# Designing a minibinder against a colicin D immunity domain protein

The target is a colicin D immunity protein domain-containing protein from Pseudomonadota.

Target sequence: MKRFPAIESVLKTIFNAEDGLSEDVAIRLYQRTAKSSYSNLKAELEEAFASDAVCWRDMLLTEEYEVFDADSEQEAKAYARKILWDPLFLRAPEQ

Starting binder sequence: NNNRVNFNYGGPPLSLTSQIYLKIGDIVNKIVAKLLDIIDKLDPESKGGRKMINKLFAIIFKLIRFKRWLTRKVRKIEEKRYKKRKGLPQ

The predicted pose of the binder on its target:
């Protein structure tokens, strides 16, 4: 069940390791396309980062795509913040 | 750098064909970066600037699709090499 379809779409299409973009190029592409392509994205990010029920390790490493194989949930959430939140908003989401 | 992709299954170095494909992919990444540099210099408020930006994004997404195809080819090549080394069905 897809609770966060806009986040999943971004991870699958821009940050998927199979595509082989360097992190900086992927972030630049994301910044330029996010608002025009992912209108619900900000709301999803706010909910996902505020929720204690979200498993970021599972969000970043699925059967469909591989973004980052974190060693801990804390590392996964920090990485997700670096690539999804920080490039668009320049503010820490409320923890 | 794409440190999280494992092509070799813990075996010997990648085949020469795979190494070439990955090097082509690195060049594509650099081309995409340069196209983004060009986009950054265009005026999105002008009609000509907006039109060129749209064309450059179309090229960028085609390049990304090509790079994905290269990565999938490497995975197929290295999976076949792994199965042959282990005597598994092709």
């Amino acid at each position: 069940m897809k609770r966060f379809p806009a986040i999943e779409s971004v991870l699958k299409t821009i940050f998927n390791a199979e595509d082989g973009l360097s992190e900086d190029v992927a972030i630049r592409l994301y910044q330029r396309t996010a608002k025009s392509s992912y209108s619900n994205l900000k709301a999803e990010l706010e909910e996902a980062f505020a929720s204690d029920a979200v498993c970021w390790r599972d969000m970043l490493l699925t059967e469909e795509y591989e973004v980052f194989d974190a060693d801990s949930e804390q590392e996964a959430k920090a990485y997700a913040r670096k690539i999804l939140w920080d490039p668009l908003f320049l503010r820490a989401p409320e923890q | 750098n794409n440190n999280r992709v494992n092509f070799n299954y813990g075996g010997p170095p990648l085949s020469l064909t795979s190494q070439i494909y990955l090097k082509i992919g690195d060049i594509v990444n650099k081309i995409v970066a340069k196209l983004l540099d060009i986009i950054d210099k265009l005026d999105p408020e002008s009609k000509g600037g907006r039109k060129m930006i749209n064309k450059l994004f179309a090229i960028i997404f085609k390049l990304i699709r090509f790079k994905r195809w290269l990565t999938r080819k490497v995975r197929k090549i290295e999976e076949k090499r792994y199965k042959k080394r282990k005597g598994l069905p092709q």

All structures and effects on binding described here are computed predictions, not measurements.

## Step 1: L36Y

The model suggests that L36Y leaves affinity far lower than that of the baseline, the best design so far and at present the starting one. Binder Leu36, in helix 1, rests against target Arg28, whereas the tyrosine variant cannot be placed reliably. The larger, rigid ring may not fit there.

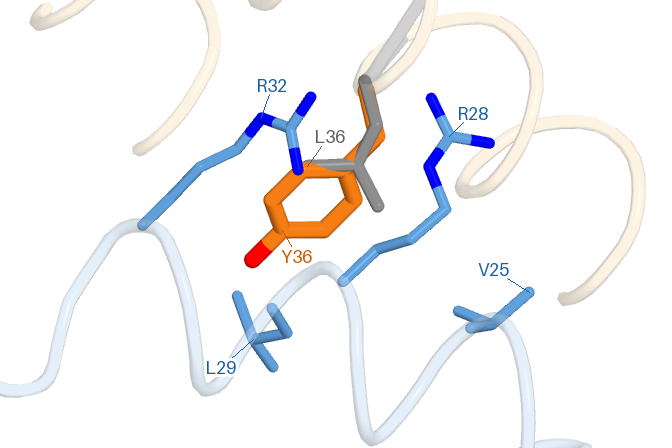
L36Y, overlaid on the baseline pose, with the old side chain in gray, the new in orange, and target Val25, Arg28, Leu29 and Arg32 in blue. These views use one predicted model apiece and draw its polar contacts as dashes; the description keeps to bonds found in a majority of the models.

## Step 2: V5F, N29H and L36D

With V5F, N29H and L36D, the predicted interface is worse than the baseline's. Originally, the binder's loop residue Val5 touches target Ala17, Asn29 in helix 1 hydrogen-bonds to target Ser22, and Leu36 meets target Arg28. The variant's position is uncertain, and this step cannot separate the three mutations.

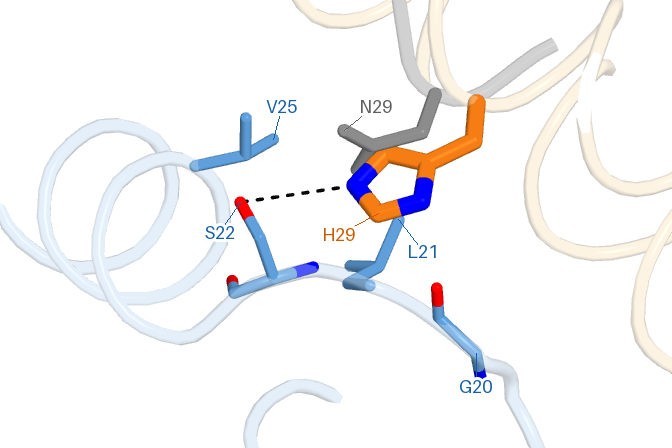
N29H beside target Gly20, Leu21, Ser22 and Val25.

## Step 3: F61N

In the prediction, F61N leaves the binder about as sticky toward the target as before. Binder Phe61, in helix 2, lies against target Leu29, while asparagine finds no lasting partner. That hydrophobic contact appears dispensable in this design, but removing it gains nothing, so Phe61 stays.

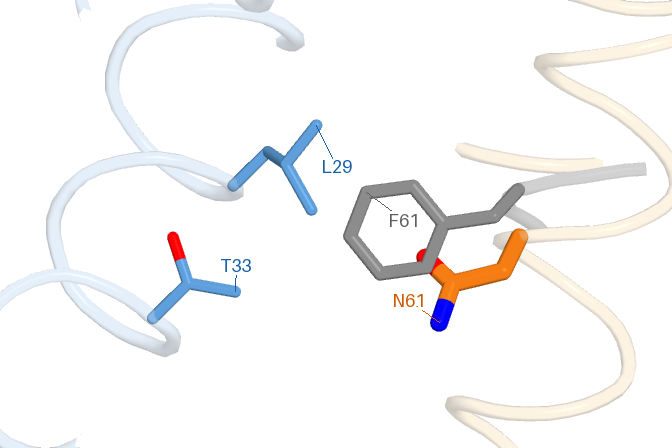
F61N with target Leu29 and Thr33.

## Step 4: L36D, F61L and R75S

Together, L36D, F61L and R75S sharply decrease predicted affinity. They alter the residues that pack against target Arg28 and Leu29 and remove the charge that pairs binder Arg75, in helix 2, with target Glu66. No dependable arrangement emerges, and the cost could involve packing, charge or both.

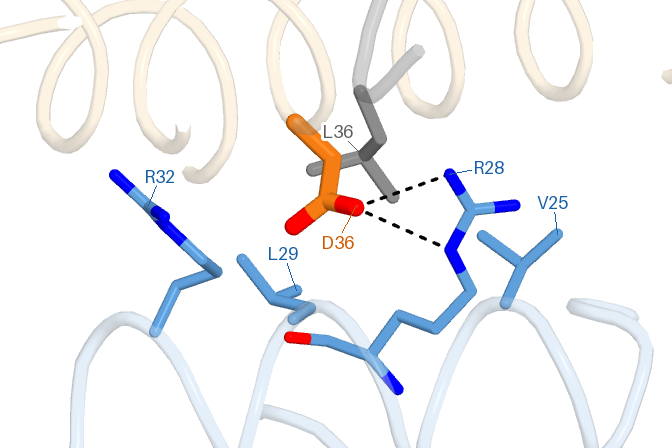
L36D among target Val25, Arg28, Leu29 and Arg32.

## Step 5: D37L

What D37L produces is weaker predicted binding. Asp37, in the binder's first helix, forms a salt bridge with target Arg28, which uncharged leucine cannot do. The new contacts are uncertain, but the lost charge pairing is a likely cause.

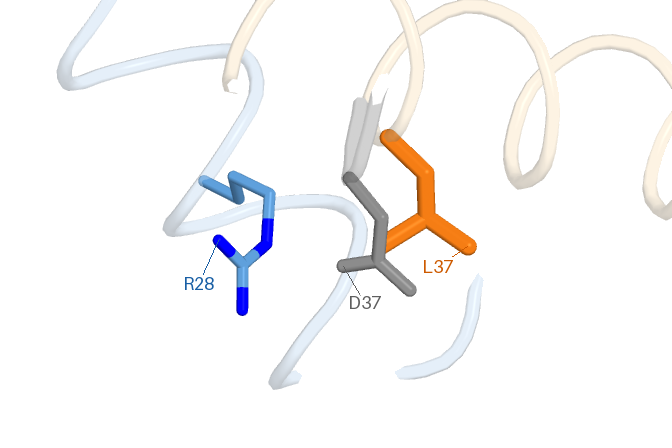
D37L next to target Arg28.

## Step 6: N2I

The model suggests that N2I leaves affinity roughly where it was. Neither asparagine nor isoleucine at this binder loop position holds on to the target, so extra hydrophobicity alone seems to offer little. The mutation is not kept.

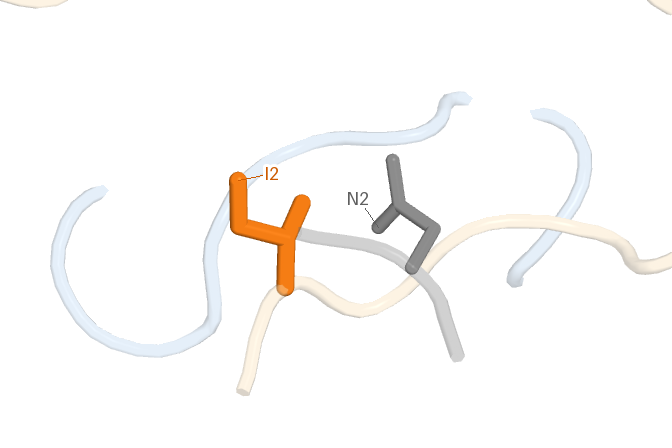
N2I, with the earlier binder overlaid on the new pose and no target residue close enough to draw.

## Step 7: N29S, A33L and I64A

The interface with N29S, A33L and I64A is predicted to be far worse than the baseline's. Beforehand, binder Asn29 hydrogen-bonds to target Ser22, Ala33 in helix 1 grazes target Val25 and Arg28, and Ile64 in helix 2 sits against target Leu21. The variant has no clear placement. Shortening two contacting side chains could leave gaps, and enlarging the third could cause crowding.

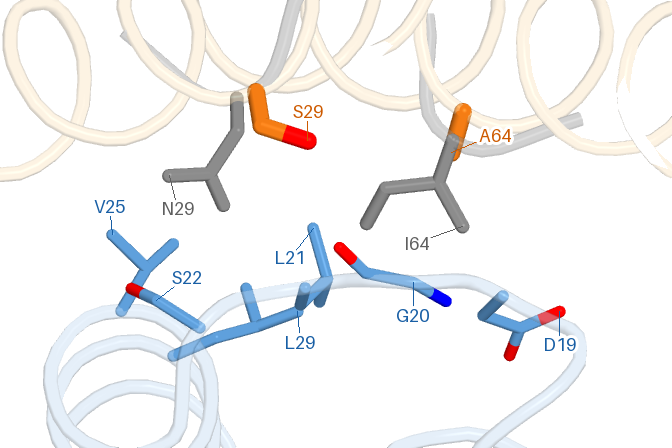
N29S and I64A, overlaid on the baseline pose, with target Asp19, Gly20, Leu21, Ser22, Val25 and Leu29.

## Step 8: L36E

As modelled, L36E renders the binder much less sticky toward the target. Glutamate might seem a natural partner for target Arg28, yet the variant settles into no convincing complex. Arginine also has a hydrocarbon stem, and binder Leu36 may supply nonpolar packing that a carboxylate cannot replace.

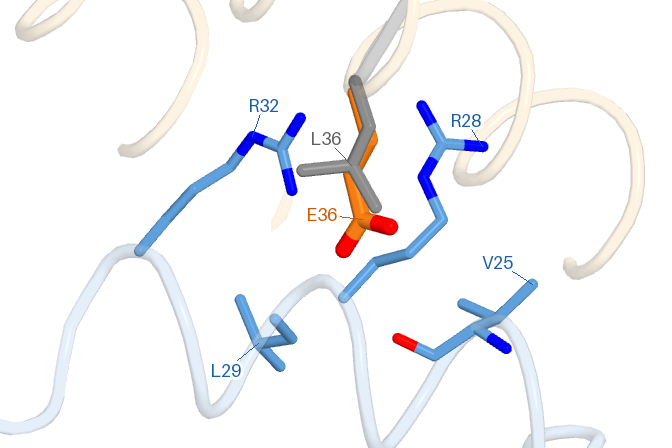
L36E, overlaid on the baseline pose, with target Val25, Arg28, Leu29 and Arg32.

## Step 9: D40L

The D40L mutation decreases the binder's predicted affinity. Binder Asp40, in helix 1, forms salt bridges with target Arg28 and Arg32; with leucine, the binding geometry is unresolved. As at position 37, a negative charge seems to suit this basic patch.

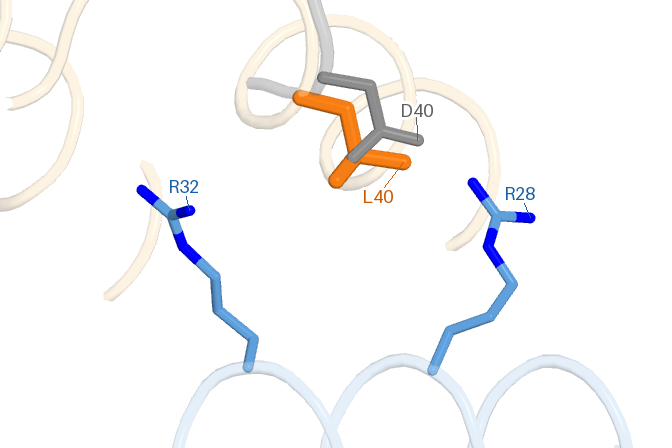
D40L facing target Arg28 and Arg32.

## Step 10: A33Q, D40Y and R72N

A33Q, D40Y and R72N produce much weaker predicted binding. They enlarge binder Ala33 beside target Val25 and Arg28, and remove the charges linking binder Asp40 to the target arginines and binder Arg72, in helix 2, to target Glu18. Losing salt bridges on both helices is a plausible explanation, though there is no trustworthy structure to confirm it.

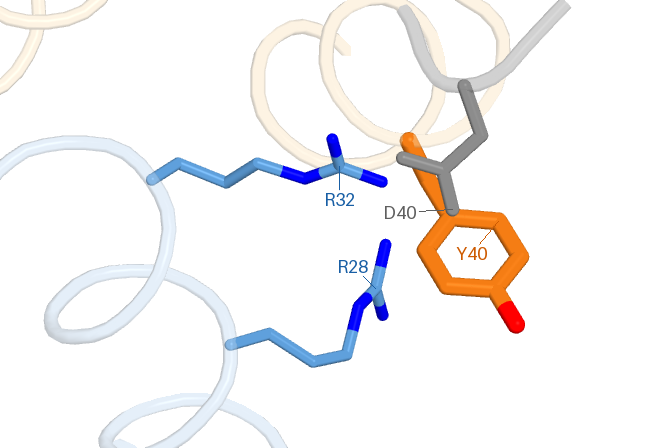
D40Y with target Arg28 and Arg32.

## Step 11: L36D

The model suggests that L36D alone leaves affinity lower than before. Binder Leu36's packing against target Arg28 again gives way to an ill-defined complex. Tyrosine, glutamate and aspartate all do worse here, implying a preference for a medium-sized nonpolar side chain. The starting design remains the baseline.

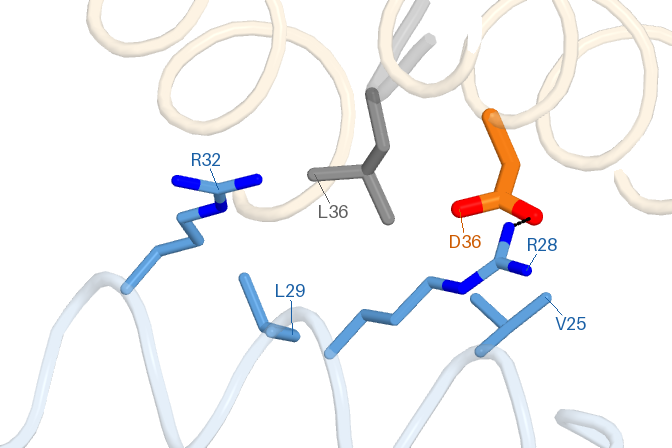
L36D near target Val25, Arg28, Leu29 and Arg32.

## Step 12: N2Y, N3M and N29E

With N2Y, N3M and N29E, the predicted interface is far better than the baseline's, and all three are carried forward. The binder's two loop asparagines had no stable partners. Now Tyr2 lies along target Leu21, Ser22 and Glu23, hydrogen-bonding to the backbone of the first two, while Met3 reaches target Val67, Phe68 and Asp69.

Binder Glu29 preserves the hydrogen bonds to target Ser22 and adds packing against Leu21, Ser22 and Val25. A carboxylate often suits such a site at the start of a helix, where backbone NH groups are exposed. Elsewhere, binder Val5 gains target Glu18 and binder Lys67 bonds to the backbone of target Asp19, while binder Val32 loses target Val25. The newly engaged loop and the glutamate may both contribute, but neither is tested alone.

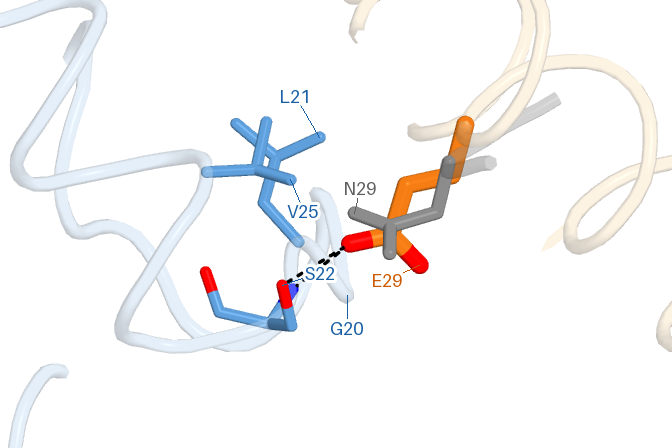
N29E with target Gly20, Leu21, Ser22 and Val25.

## Step 13: M3W, R68N and T71K

M3W, R68N and T71K are expected to make the binder far less sticky than the new baseline. Binder Trp3 loses methionine's contacts. In helix 2, Asn68 offers target Asp19 a hydrogen bond in place of arginine's salt bridge, and Lys71 only skims the surface where Thr71 packed against target Glu18 and bonded to its backbone. Binder Val5 and Lys67 lose contacts too, suggesting a broad loosening around this acidic stretch.

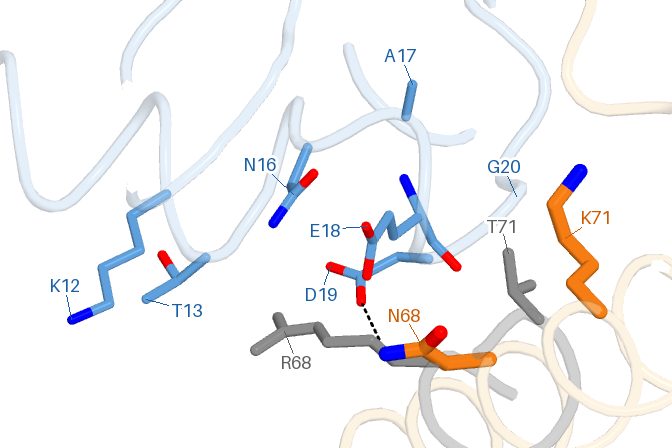
R68N and T71K with target Lys12, Thr13 and Asn16 through Gly20.

## Step 14: G10E

Within the binder's loop, G10E decreases predicted affinity. Neither residue steadily touches the target, but the binder shifts. Its Val5 and Leu36 lose packing against target Glu18 and Leu29, respectively, and its Lys67 loses the bond to target Asp19, although the backbone of binder Ile39 gains one to target Arg32. Glycine may permit a loop shape that glutamate disfavors, and it is retained.

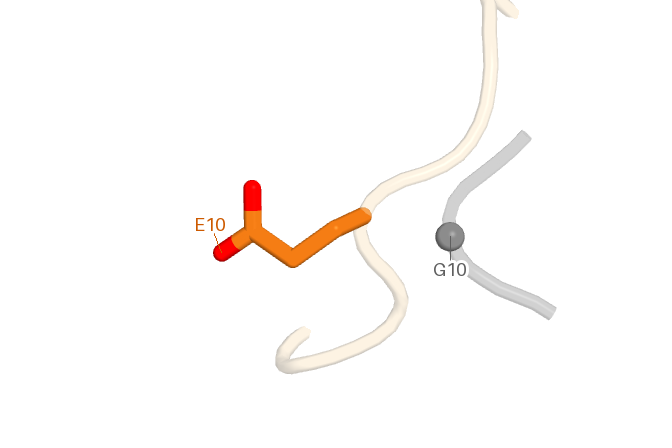
G10E, with no target residue near enough to show.

## Step 15: F57L

What F57L produces is tighter predicted binding, and it joins the baseline. Binder Phe57, in helix 2, contacts target Leu29, Arg32 and Thr33; leucine keeps only the latter two. Meanwhile, binder Ile39 comes to rest on target Arg32, and binder Phe61 on target Ile14. A smaller hydrophobic side chain may let the surrounding residues settle more closely.

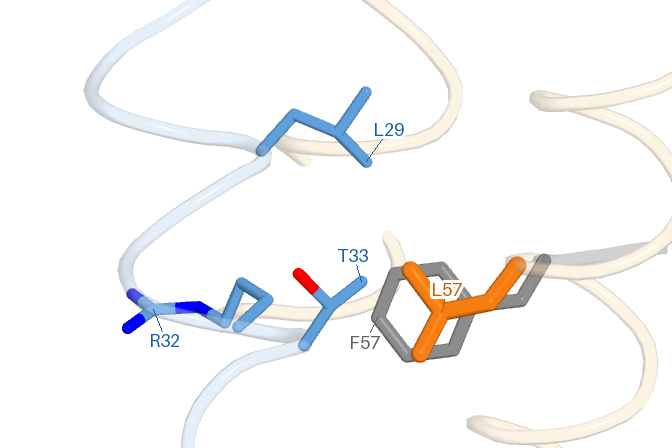
F57L beside target Leu29, Arg32 and Thr33.

## Step 16: K67M

The model suggests that K67M leaves affinity higher than before, so it too is kept. In binder helix 2, methionine gives up lysine's hydrogen bond to the backbone of target Asp19, but still packs against Asp19 and Gly20 and extends to Leu21. A flexible nonpolar chain may suit that leucine while avoiding the cost of partly burying a charge.

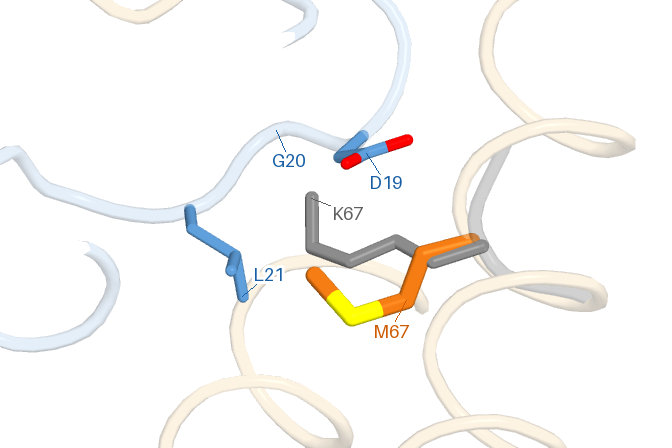
K67M against target Asp19, Gly20 and Leu21.

## Step 17: N8Q, G25A and K83R

With N8Q, G25A and K83R, the computed interface is worse than the baseline's. These binder positions, in the loop, helix 1 and helix 2 respectively, make no persistent target contact before or after. Binder Val5 nevertheless loses target Ala17 and Glu18. The effect seems indirect, and the contacts do not reveal which mutation causes it.

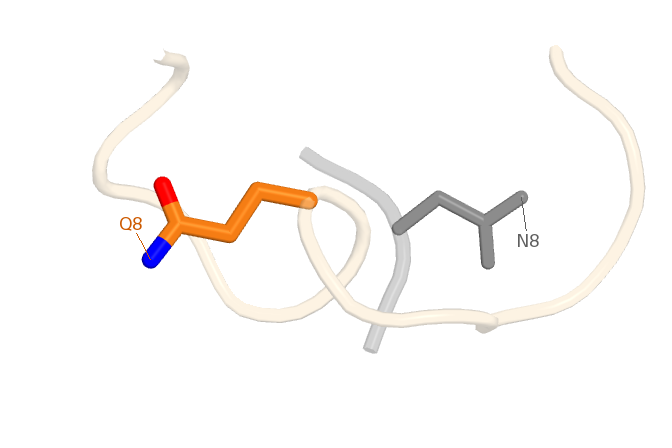
N8Q, with no target residue within drawing range.

## Step 18: R65E

R65E is predicted to leave the binder about as sticky as before. Neither side chain at this helix 2 position engages the target consistently, which probably explains why a charge reversal is tolerated. The baseline keeps Arg65.

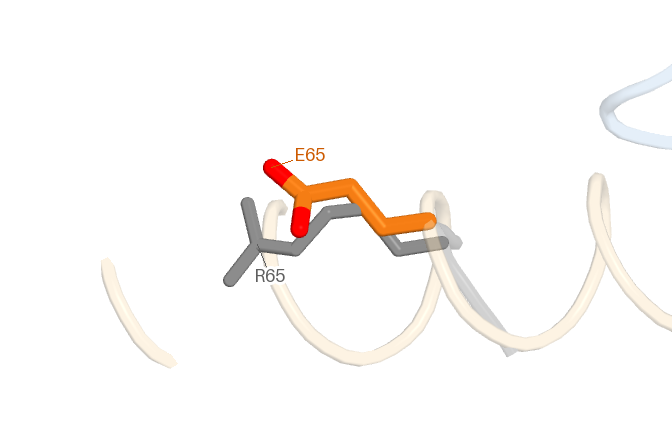
R65E, with no target residue close enough to appear.

## The final design

The best design comes from step 16. It carries N2Y, N3M, N29E, F57L and K67M, and has a confidently modelled interface with far better predicted binding than the start.

Final binder sequence: NYMRVNFNYGGPPLSLTSQIYLKIGDIVEKIVAKLLDIIDKLDPESKGGRKMINKLLAIIFKLIRFMRWLTRKVRKIEEKRYKKRKGLPQ

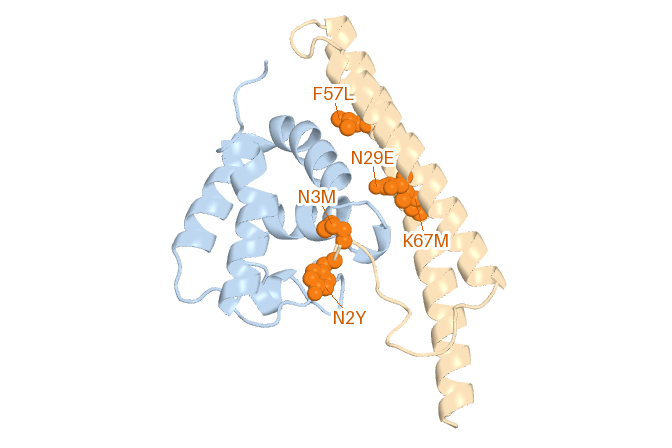
The whole final complex, with the target pale blue, the binder pale orange and side chains that differ from the start as orange spheres.

## What this target wants from a binder

The predictions favor matching two oppositely charged patches. Acidic binder residues Asp37 and Asp40 meet the patch formed by target Arg28 and Arg32, while binder Arg68, Arg72 and Arg75 meet that formed by target Glu18, Asp19 and Glu66. Hydrogen bonds run from binder Glu29 to target Ser22 and from binder Thr71 to the backbone of target Glu18.

Between the patches, nonpolar side chains are favored: binder Leu36, Ile60 and Phe61 around target Leu29, and binder Ile64 and Met67 on target Leu21. Size is not always an advantage, since leucine is preferred to phenylalanine at binder position 57.

In the binder's loop, Tyr2 and Met3 are favored as a set with Glu29. Their exact placement is less certain, because in the final complex Tyr2 has moved to target Phe68 and Met3 to target Phe15, Ser22 and Glu23.

The predictions argue against tyrosine or an acid at binder position 36, leucine in place of Asp37 or Asp40, and glutamate in place of Gly10. Replacing the salt-bridging arginines or Thr71 also looks risky, although that evidence comes only from combined mutations.